The target is an AP2 domain-containing protein from Gammaproteobacteria, possibly represented here by a single domain. Its binding site combines helical surfaces with neighboring loops, and the binder was a helical miniprotein of 81 residues. Every structure and outcome described here was computed, not measured.

Target sequence: MAIYDHKYGDLPYFRVFRAWGGTEYQEYVRIKRSRKAAYNKAKAIDEKLAQRQKAYYTAQAYTKEFHMRPDGRIRGVRRIIVRRKGRNPTEVFELRINIPWEDDIRRTTLSIDVHGFDKAFNMAVEKVAEWYGLASDSEAKKAMKASYDVYRLQTDPQANTDKPVKANKQQAEKESSAVQKAKDEIGSFAERLLGDIKKFTGSKK

Starting binder sequence: NKEFSEEEIEELEEAFILFGYSEEFAKKLAESAKRFKEEMPDVSNEDIIKMLIMFYAYGGKEEQLEKFLEKQKKIIKKENQ

A model of the two together, with the target as the first chain:
């Protein structure tokens, strides 16, 4: 509840106040003959602000889920072992990020063997956040940092070898299935948000 | 294939304000739906709305809107071939 008594000079008001997203929203209701009538009006205003605030946090929560897979991994970040002919296997974080307003996929690898797991993981999170332009305190970046245990406890040593072709075909089939799941999740997010938009915009209240 | 009504554009603008965009950019973003429909009339209004919501979900900002829309047109044209 965000209704407070307020005076402007000698005139009494209810002040309705809520804050979200770095913005303050406030309205005043004059208390004239009936304090109860003024309060009921202030309550109706506060209920509308509460609906707007809920919509904002609902969208913010969905936004961070958009960067994270259902299994808790960061979209486009894999922990893999790279096996190349004539070389020792290396463990890396492989980053492949398709930024929606860029033509090319951004790619890099960060060696776990060279940097150690903790440093390589932190470097991966910072690089993804940089590529998306996420603020250092964004909810998406916090969720990415929280994925540490998912990657640390990963026991599937699935190799991503440049060769042989059969391994590449199997990986391509898995990636195609994962891409289809990601598209379905985006559609589900959009459907929920469209439904919420209709609840907030279709009302003639 | 019908064009966006003014009411639909106002609803989109209000929704983007609710999600945290400035009033100025929310208006630009909602108006971009009309422009996209003019250029891509075979794309449903619902799919255009989903596309703009995806732009928001990725954290899209004003300076990235035109590149995003152009990329989506390219993707759609490839899928229709």
């Amino acid at each position: 509840m965000a209704i407070y008594d307020h005076k402007y000079g000698d005139l009494p008001y209810f002040r309705v106040f809520r804050a979200w997203g770095g913005t303050e929203y406030q309205e005043y209701v004059r208390i004239k003959r009936s304090r109860k009538a003024a309060y009921n009006k202030a309550k109706a205003i506060d209920e509308k602000l509460a609906q707007r605030q809920k919509a904002y946090y609902t969208a913010q929560a969905y936004t961070k889920e958009f960067h994270m897979r259902p299994d808790g991994r960061i979209r486009g970040v894999r922990r893999i072992i790279v096996r190349r002919k004539g070389r020792n296997p290396t463990e890396v974080f492989e980053l492949r990020i398709n930024i929606p307003w860029e033509d090319d996929i951004r790619r890099t690898t960060l060696s776990i063997d060279v940097h150690g797991f903790d440093k390589a993981f932190n470097m991966a999170v910072e690089k993804v956040a940089e590529w998306y332009g996420l603020a250092s305190d964004s909810e998406a970046k916090k969720a990415m940092k929280a994925s540490y245990d998912v990657y640390r406890l990963q026991t599937d040593p699935q190799a991503n070898t440049d060769k042989p072709v059969k391994a590449n075909k199997q990986q391509a089939e898995k990636e195609s299935s994962a891409v289809q799941k990601a598209k379905d999740e985006i559609g589900s997010f959009a459907e929920r948000l469209l439904g919420d938009i209709k609840k907030f915009t279709g009302s003639k209240k | 294939n019908k064009e966006f009504s003014e009411e639909e554009i106002e609803e989109l603008e209000e929704a983007f304000i609710l999600f945290g965009y400035s009033e100025e950019f929310a208006k630009k973003l909602a108006e971009s739906a009309k422009r996209f429909k003019e250029e891509m009339p075979d794309v449903s209004n619902e799919d255009i709305i989903k596309m703009l919501i995806m732009f928001y979900a990725y954290g899209g900002k004003e300076e990235q809107l035109e590149k995003f829309l152009e990329k989506q047109k390219k993707i759609i044209k490839k899928e229709n071939q």

At the start, binder helix 1 lay against target R52, L193, I197 and T201. Helix 3 met target A59, F66 and the helical stretch from I186 to L194, while helix 4 covered the target loop containing P100 and W101. Each variant was made from, and compared with, the running best. All swaps refer to binder residues.

## Variant 1: F55Y and A57H

Together, F55Y and A57H were predicted to be strongly deleterious. In helix 3, F55 had rested against target W101, and A57 against target F66 and F189. The variant could not be placed reliably, so its contacts were unknown. Both swaps brought polar groups to aromatic surfaces, a possible cost, but their effects could not be separated.

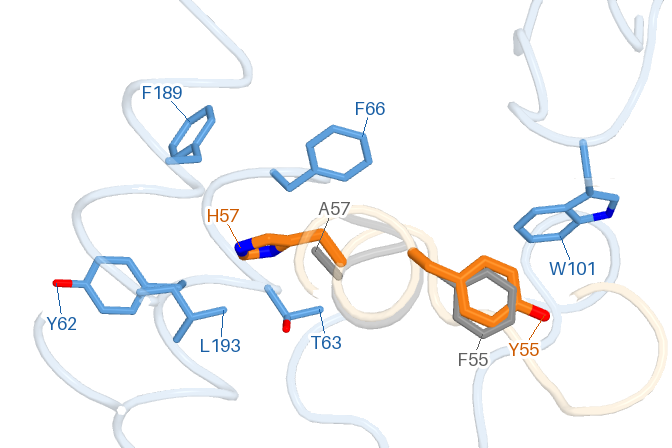
A57H and F55Y near target F66, W101 and F189, with old side chains in gray, new ones in orange and target residues in blue. Throughout, dashed lines are the polar contacts of just the one model drawn; only those that persist from model to model count as bonds in the text.

## Variant 2: G20M

With G20M, predicted affinity fell sharply. The loop glycine had only grazed target Y56, and the methionine variant gave no dependable complex. The position may have lacked room for a side chain, or the loop may have needed a backbone shape that glycine adopts more easily.

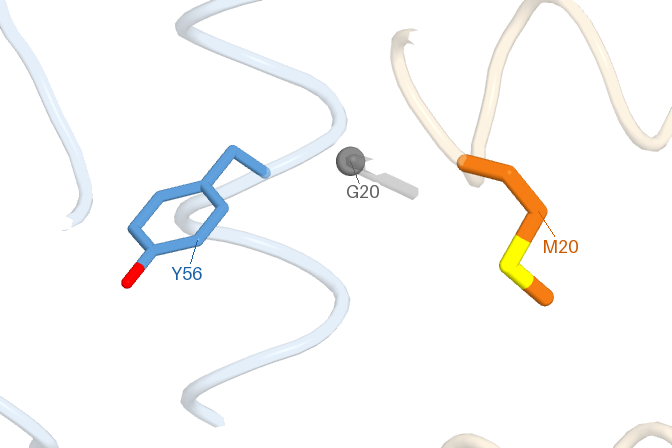
G20M beside target Y56.

## Variant 3: E11R and K50Y

Predicted binding was essentially unchanged by E11R and K50Y. In helix 1, arginine reached target T201, where glutamate had made no steady contact. In helix 3, tyrosine kept the lysine's contact with target A190 and exchanged E191 for L194. Binder D47 gained a salt bridge to target K183, while binder E14 left T201. The new contacts brought no net advantage, and the starting design remained the running best.

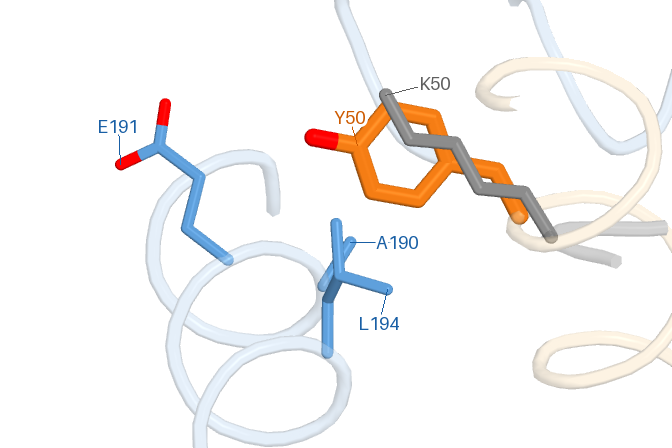
K50Y with target A190, E191 and L194.

## Variant 4: M54T and K71E

The pair M54T and K71E produced a large predicted loss. M54 in helix 3 had lain against target I186. K71 in helix 4 had hydrogen-bonded to target N98 and the backbone of I99 and E102. No trustworthy binding geometry emerged. Glutamate cannot donate those hydrogen bonds and might have been repelled by target E102, although the smaller, more polar threonine could also have contributed.

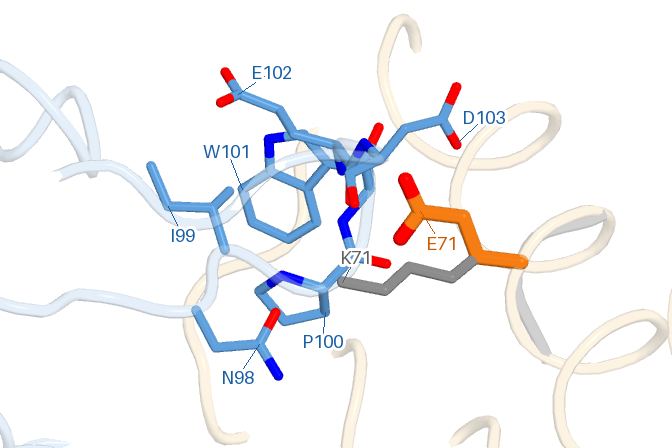
K71E, laid onto the earlier design's pose, beside the target loop from N98 to D103.

## Variant 5: Y56F and Q64H

Y56F with Q64H was computed to be favorable. In helix 3, Y56 had touched target A59 and hydrogen-bonded to Q60. Phenylalanine gave up that bond but kept A59 and reached L193, suggesting that nonpolar packing suited this spot. In helix 4, histidine preserved the glutamine's contact with target W101, now ring against ring. Either swap could have supplied the gain, and both were carried into the new running best.

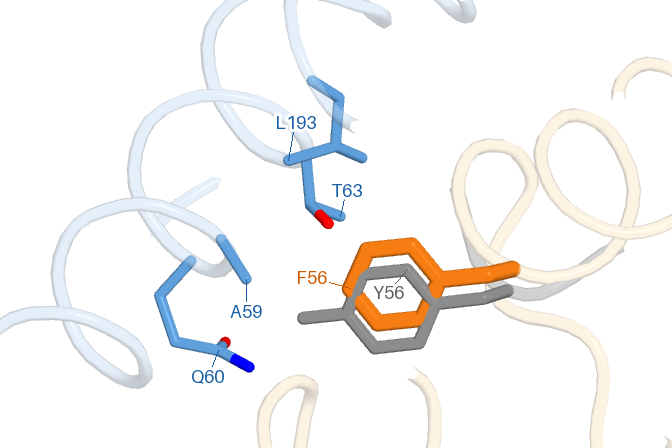
Y56F among target A59, Q60, T63 and L193.

## Variant 6: Q72M

Q72M was predicted to be neutral. Glutamine and methionine alike only brushed target P100 from helix 4, so the added hydrophobicity probably had little surface to cover. A new hydrogen bond from binder K71 to the P100 backbone brought no evident benefit, and the swap was not kept.

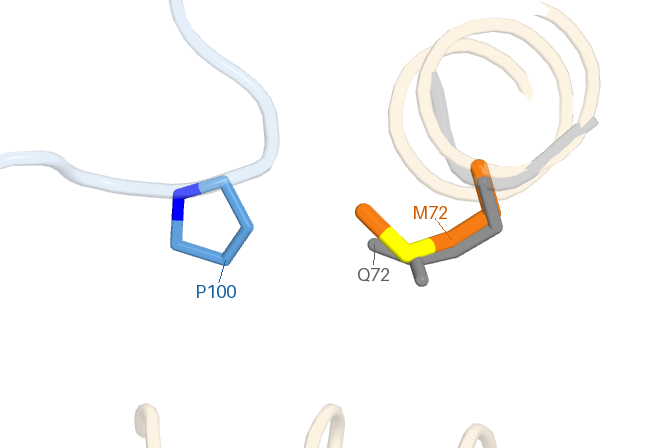
Q72M near target P100.

## Variant 7: M51I and A57L

Predicted affinity rose with M51I and A57L, both in helix 3. Position 51 made no steady target contact before or after. At position 57, leucine retained the alanine's contacts with target F66 and F189 and extended to Y62, T63, A190 and L193. It appeared to fill a largely hydrophobic pocket, making it the likelier source of the gain, though it was not tested alone. Both swaps entered the running best.

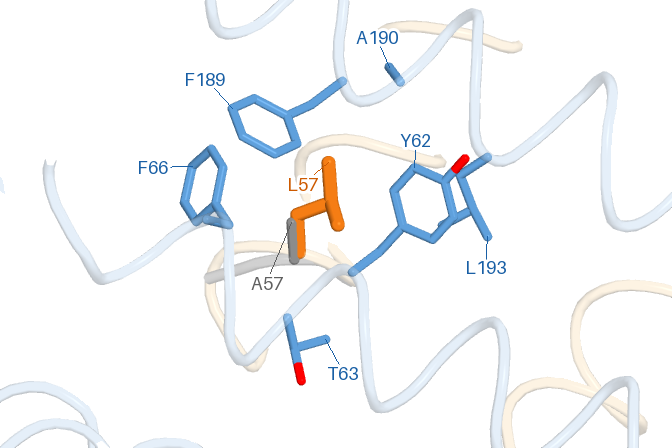
A57L among target Y62, T63, F66, F189, A190 and L193.

## Variant 8: A15I

For A15I, predicted binding was improved. The helix 1 alanine had scarcely reached target I197, whereas isoleucine settled against both I197 and T201. Neighboring binder L18 exchanged target T201 for I197 and F200. The larger branched side chain probably closed a gap between helix 1 and the target. This variant became the running best.

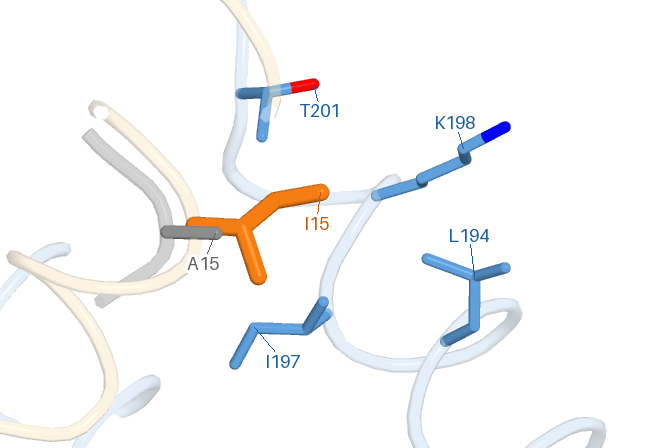
A15I with target L194, I197, K198 and T201.

## Variant 9: L18K and G59L

Combining L18K and G59L was computed to be highly unfavorable. L18 in helix 1 had nestled among target R52, A55, I197 and F200, while the loop residue G59 had lightly touched target W101. The variant's position on the target was left uncertain. Lysine would bring positive charge to a mostly nonpolar patch beside an arginine, and leucine might strain the loop. Either could explain the loss.

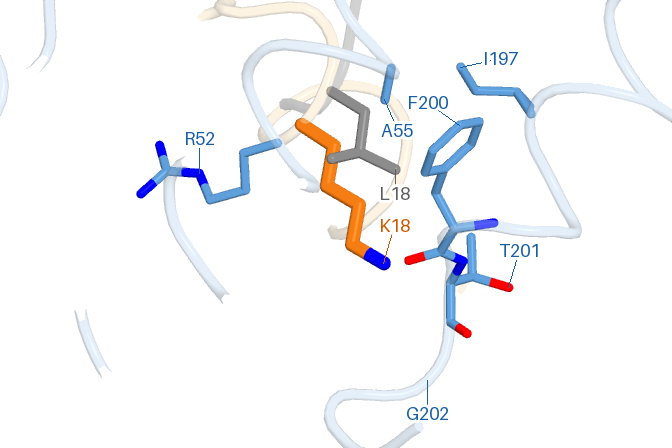
L18K, laid onto the earlier design's pose, near target R52, A55, I197 and F200.

## Variant 10: M40N and M54I

M40N and M54I left predicted affinity about where it was. Loop position 40 had no steady target contact with either side chain. Isoleucine at position 54 met target I186 as methionine had, apparently an adequate exchange of one nonpolar group for another. Neither swap was retained.

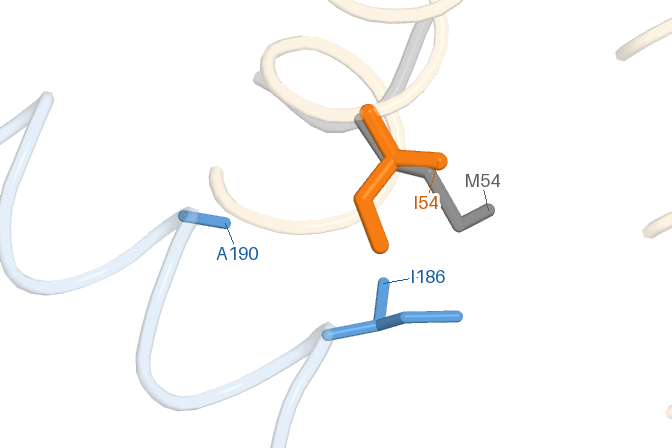
M54I beside target I186 and A190.

## Variant 11: F19W and Y58V

A large predicted loss followed F19W and Y58V. In helix 1, tryptophan kept the phenylalanine's partners, target A59, L193 and I197, but binder L18 lost I197 and F200. In helix 3, valine still touched target F66, P100, W101 and Y132, yet lacked the tyrosine's reach to I186. Crowding at position 19, underfilling at position 58, or both may have been responsible. Similar partners evidently did not guarantee a similar fit.

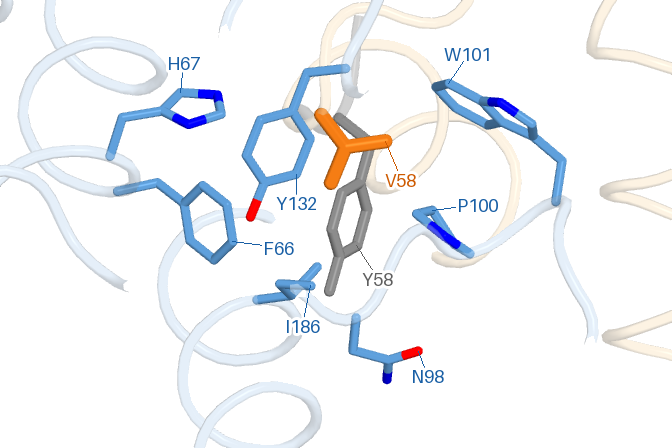
Y58V among target F66, P100, W101, Y132 and I186.

## Variant 12: I53V

The predicted effect of I53V was neutral. Valine in helix 3 maintained the contacts with target A190 and L193 and added L194, while binder I15 picked up target L194 and K198. Small adjustments in packing may have compensated for the shorter side chain. The running best kept isoleucine.

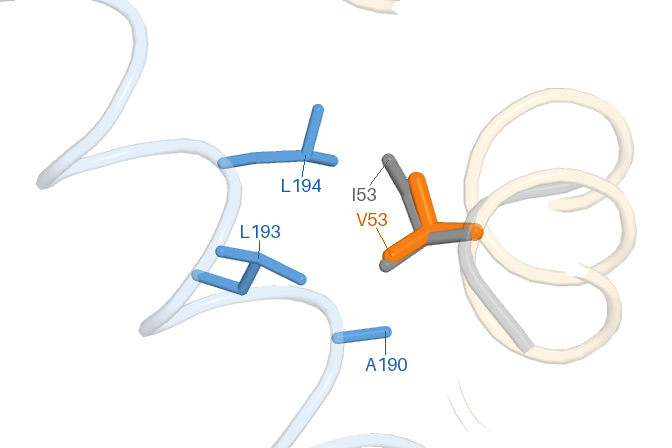
I53V against target A190, L193 and L194.

## Variant 13: R35K

R35K brought neither a predicted gain nor a loss. This helix 2 position had no steady contact with the target in either form, and the swap conserved its positive charge. It was not carried forward.

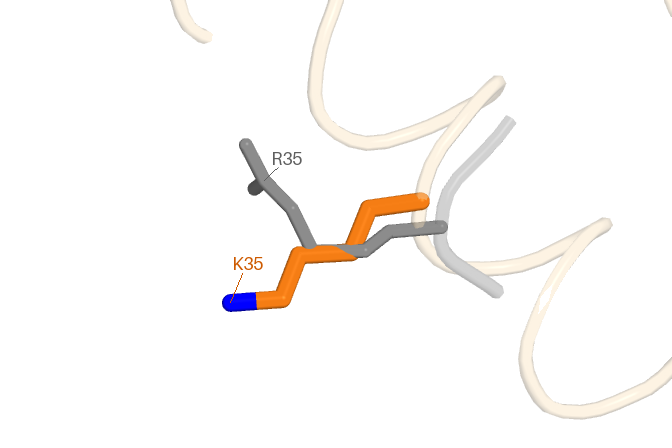
R35K, with no target residue close enough to be drawn.

## Variant 14: I53V and M54I

When I53V and M54I were combined, predicted binding was about the same. Position 53 still met target A190 and L193, and position 54 still met I186. As in variants 10 and 12, these helix 3 sites seemed to tolerate modest changes in nonpolar shape. The running best stood.

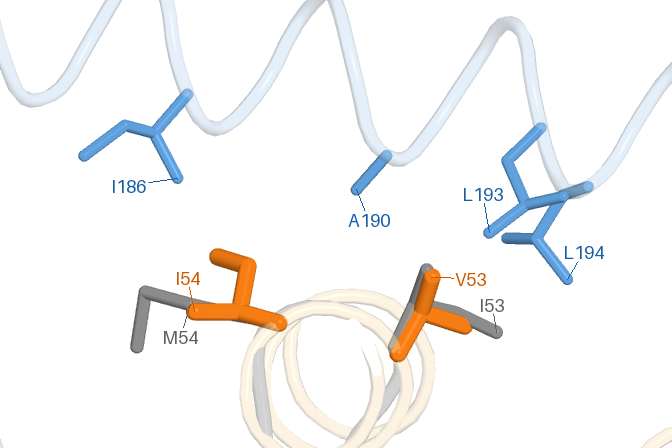
I53V and M54I with target I186, A190, L193 and L194.

## Variant 15: F19Y

Predicted binding was reduced by F19Y. Tyrosine touched the same target residues as phenylalanine, A59, L193 and I197, so lost contacts did not explain the result. Its hydroxyl probably fitted poorly in these nonpolar surroundings, through added bulk or the cost of shedding water. Variant 11 was also consistent with a close fit around phenylalanine.

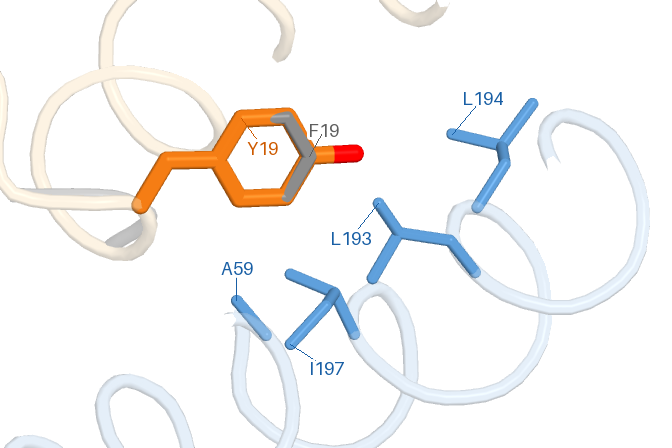
F19Y among target A59, L193, L194 and I197.

## Variant 16: L29I

L29I was computed to make little difference. Neither side chain engaged the target steadily from helix 2, and exchanging these nonpolar isomers altered no contacts at the interface. Leucine was retained.

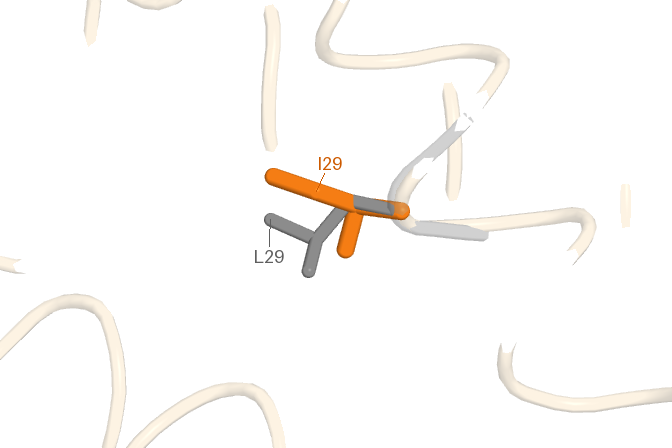
L29I, with no target residue near enough to be shown.

## Variant 17: F56H

F56H was predicted to be severely deleterious. Phenylalanine had lain against target A59, T63 and L193, but histidine only skimmed A59. Farther away, binder L18 exchanged target I197 and F200 for Q51 and T201. The smaller, more polar ring probably failed to fill the site, allowing the binder to shift. Tyrosine's presence in the starting design suggested that ring size mattered as well as polarity.

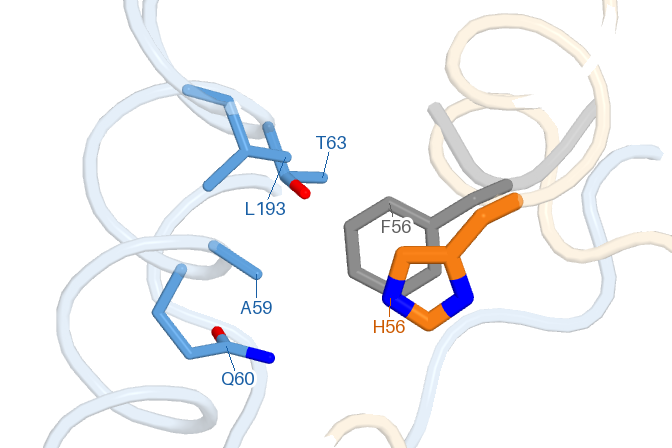
F56H near target A59, Q60, T63 and L193.

## Variant 18: Y58K and H64E

With Y58K and H64E, predicted affinity dropped steeply. Y58 had spanned target F66, P100, W101, Y132 and I186, and H64 had both touched and hydrogen-bonded to W101. No convincing complex was obtained. Each swap replaced a ring with a charged side chain beside a largely nonpolar surface, so either might have disrupted the interface.

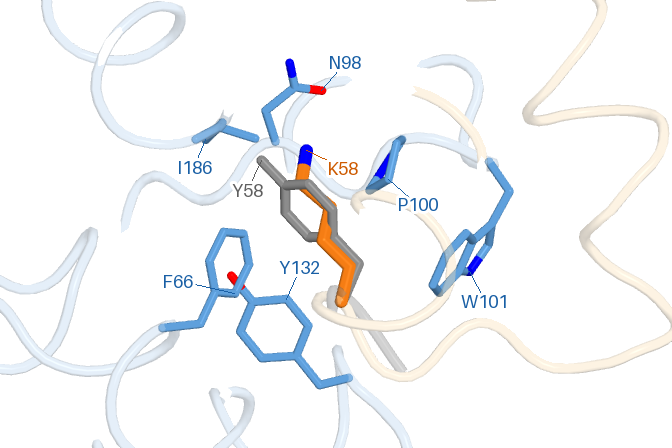
Y58K, laid onto the earlier design's pose, among target F66, P100, W101, Y132 and I186.

## The resulting design

The best design overall was variant 8, carrying A15I, M51I, Y56F, A57L and Q64H. Its modelled interface was confident, and its predicted binding was far better than that of the starting design.

Final binder sequence: NKEFSEEEIEELEEIFILFGYSEEFAKKLAESAKRFKEEMPDVSNEDIIKILIMFFLYGGKEEHLEKFLEKQKKIIKKENQ

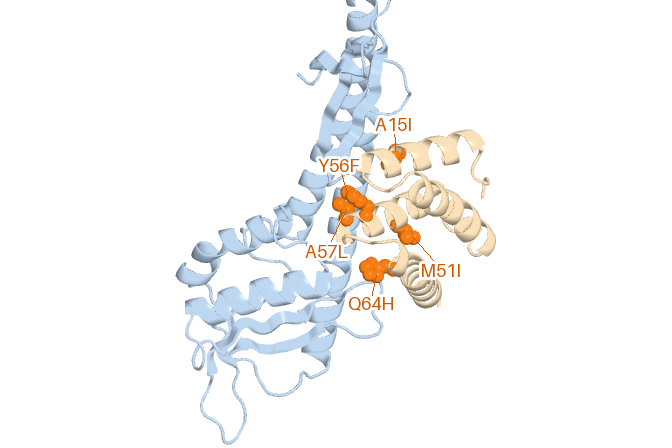
The whole final complex, with the target in pale blue, the binder in pale orange and side chains that differ from the start as orange spheres.

## What the predictions favor

The predictions favored closely fitted nonpolar side chains across the target's helices. On binder helix 1, that meant isoleucine at 15, leucine at 18 and phenylalanine at 19, all around target I197. On helix 3, it meant phenylalanine at 56 against target A59 and L193, and leucine at 57 against F66 and F189. Positions 53 and 54 accepted the nonpolar alternatives tried.

Around target P100 and W101, the best design placed binder F55, Y58, H64 and F68, with K71 hydrogen-bonding to the loop backbone. The swaps tried at 18, 55, 57, 58, 64 and 71 all came in pairs, so those preferences were less certain.

The clearest swaps to avoid were methionine for G20, tyrosine at 19 and histidine at 56. The paired results also cautioned against charge at 18, 58 or 64, charge reversal at 71, histidine at 57 and a small side chain at 58. Swaps at 29, 35 and 72, with little or no target contact, offered no predicted benefit. The predictions instead favored filling gaps at the hydrophobic interface while preserving the residues that already fitted.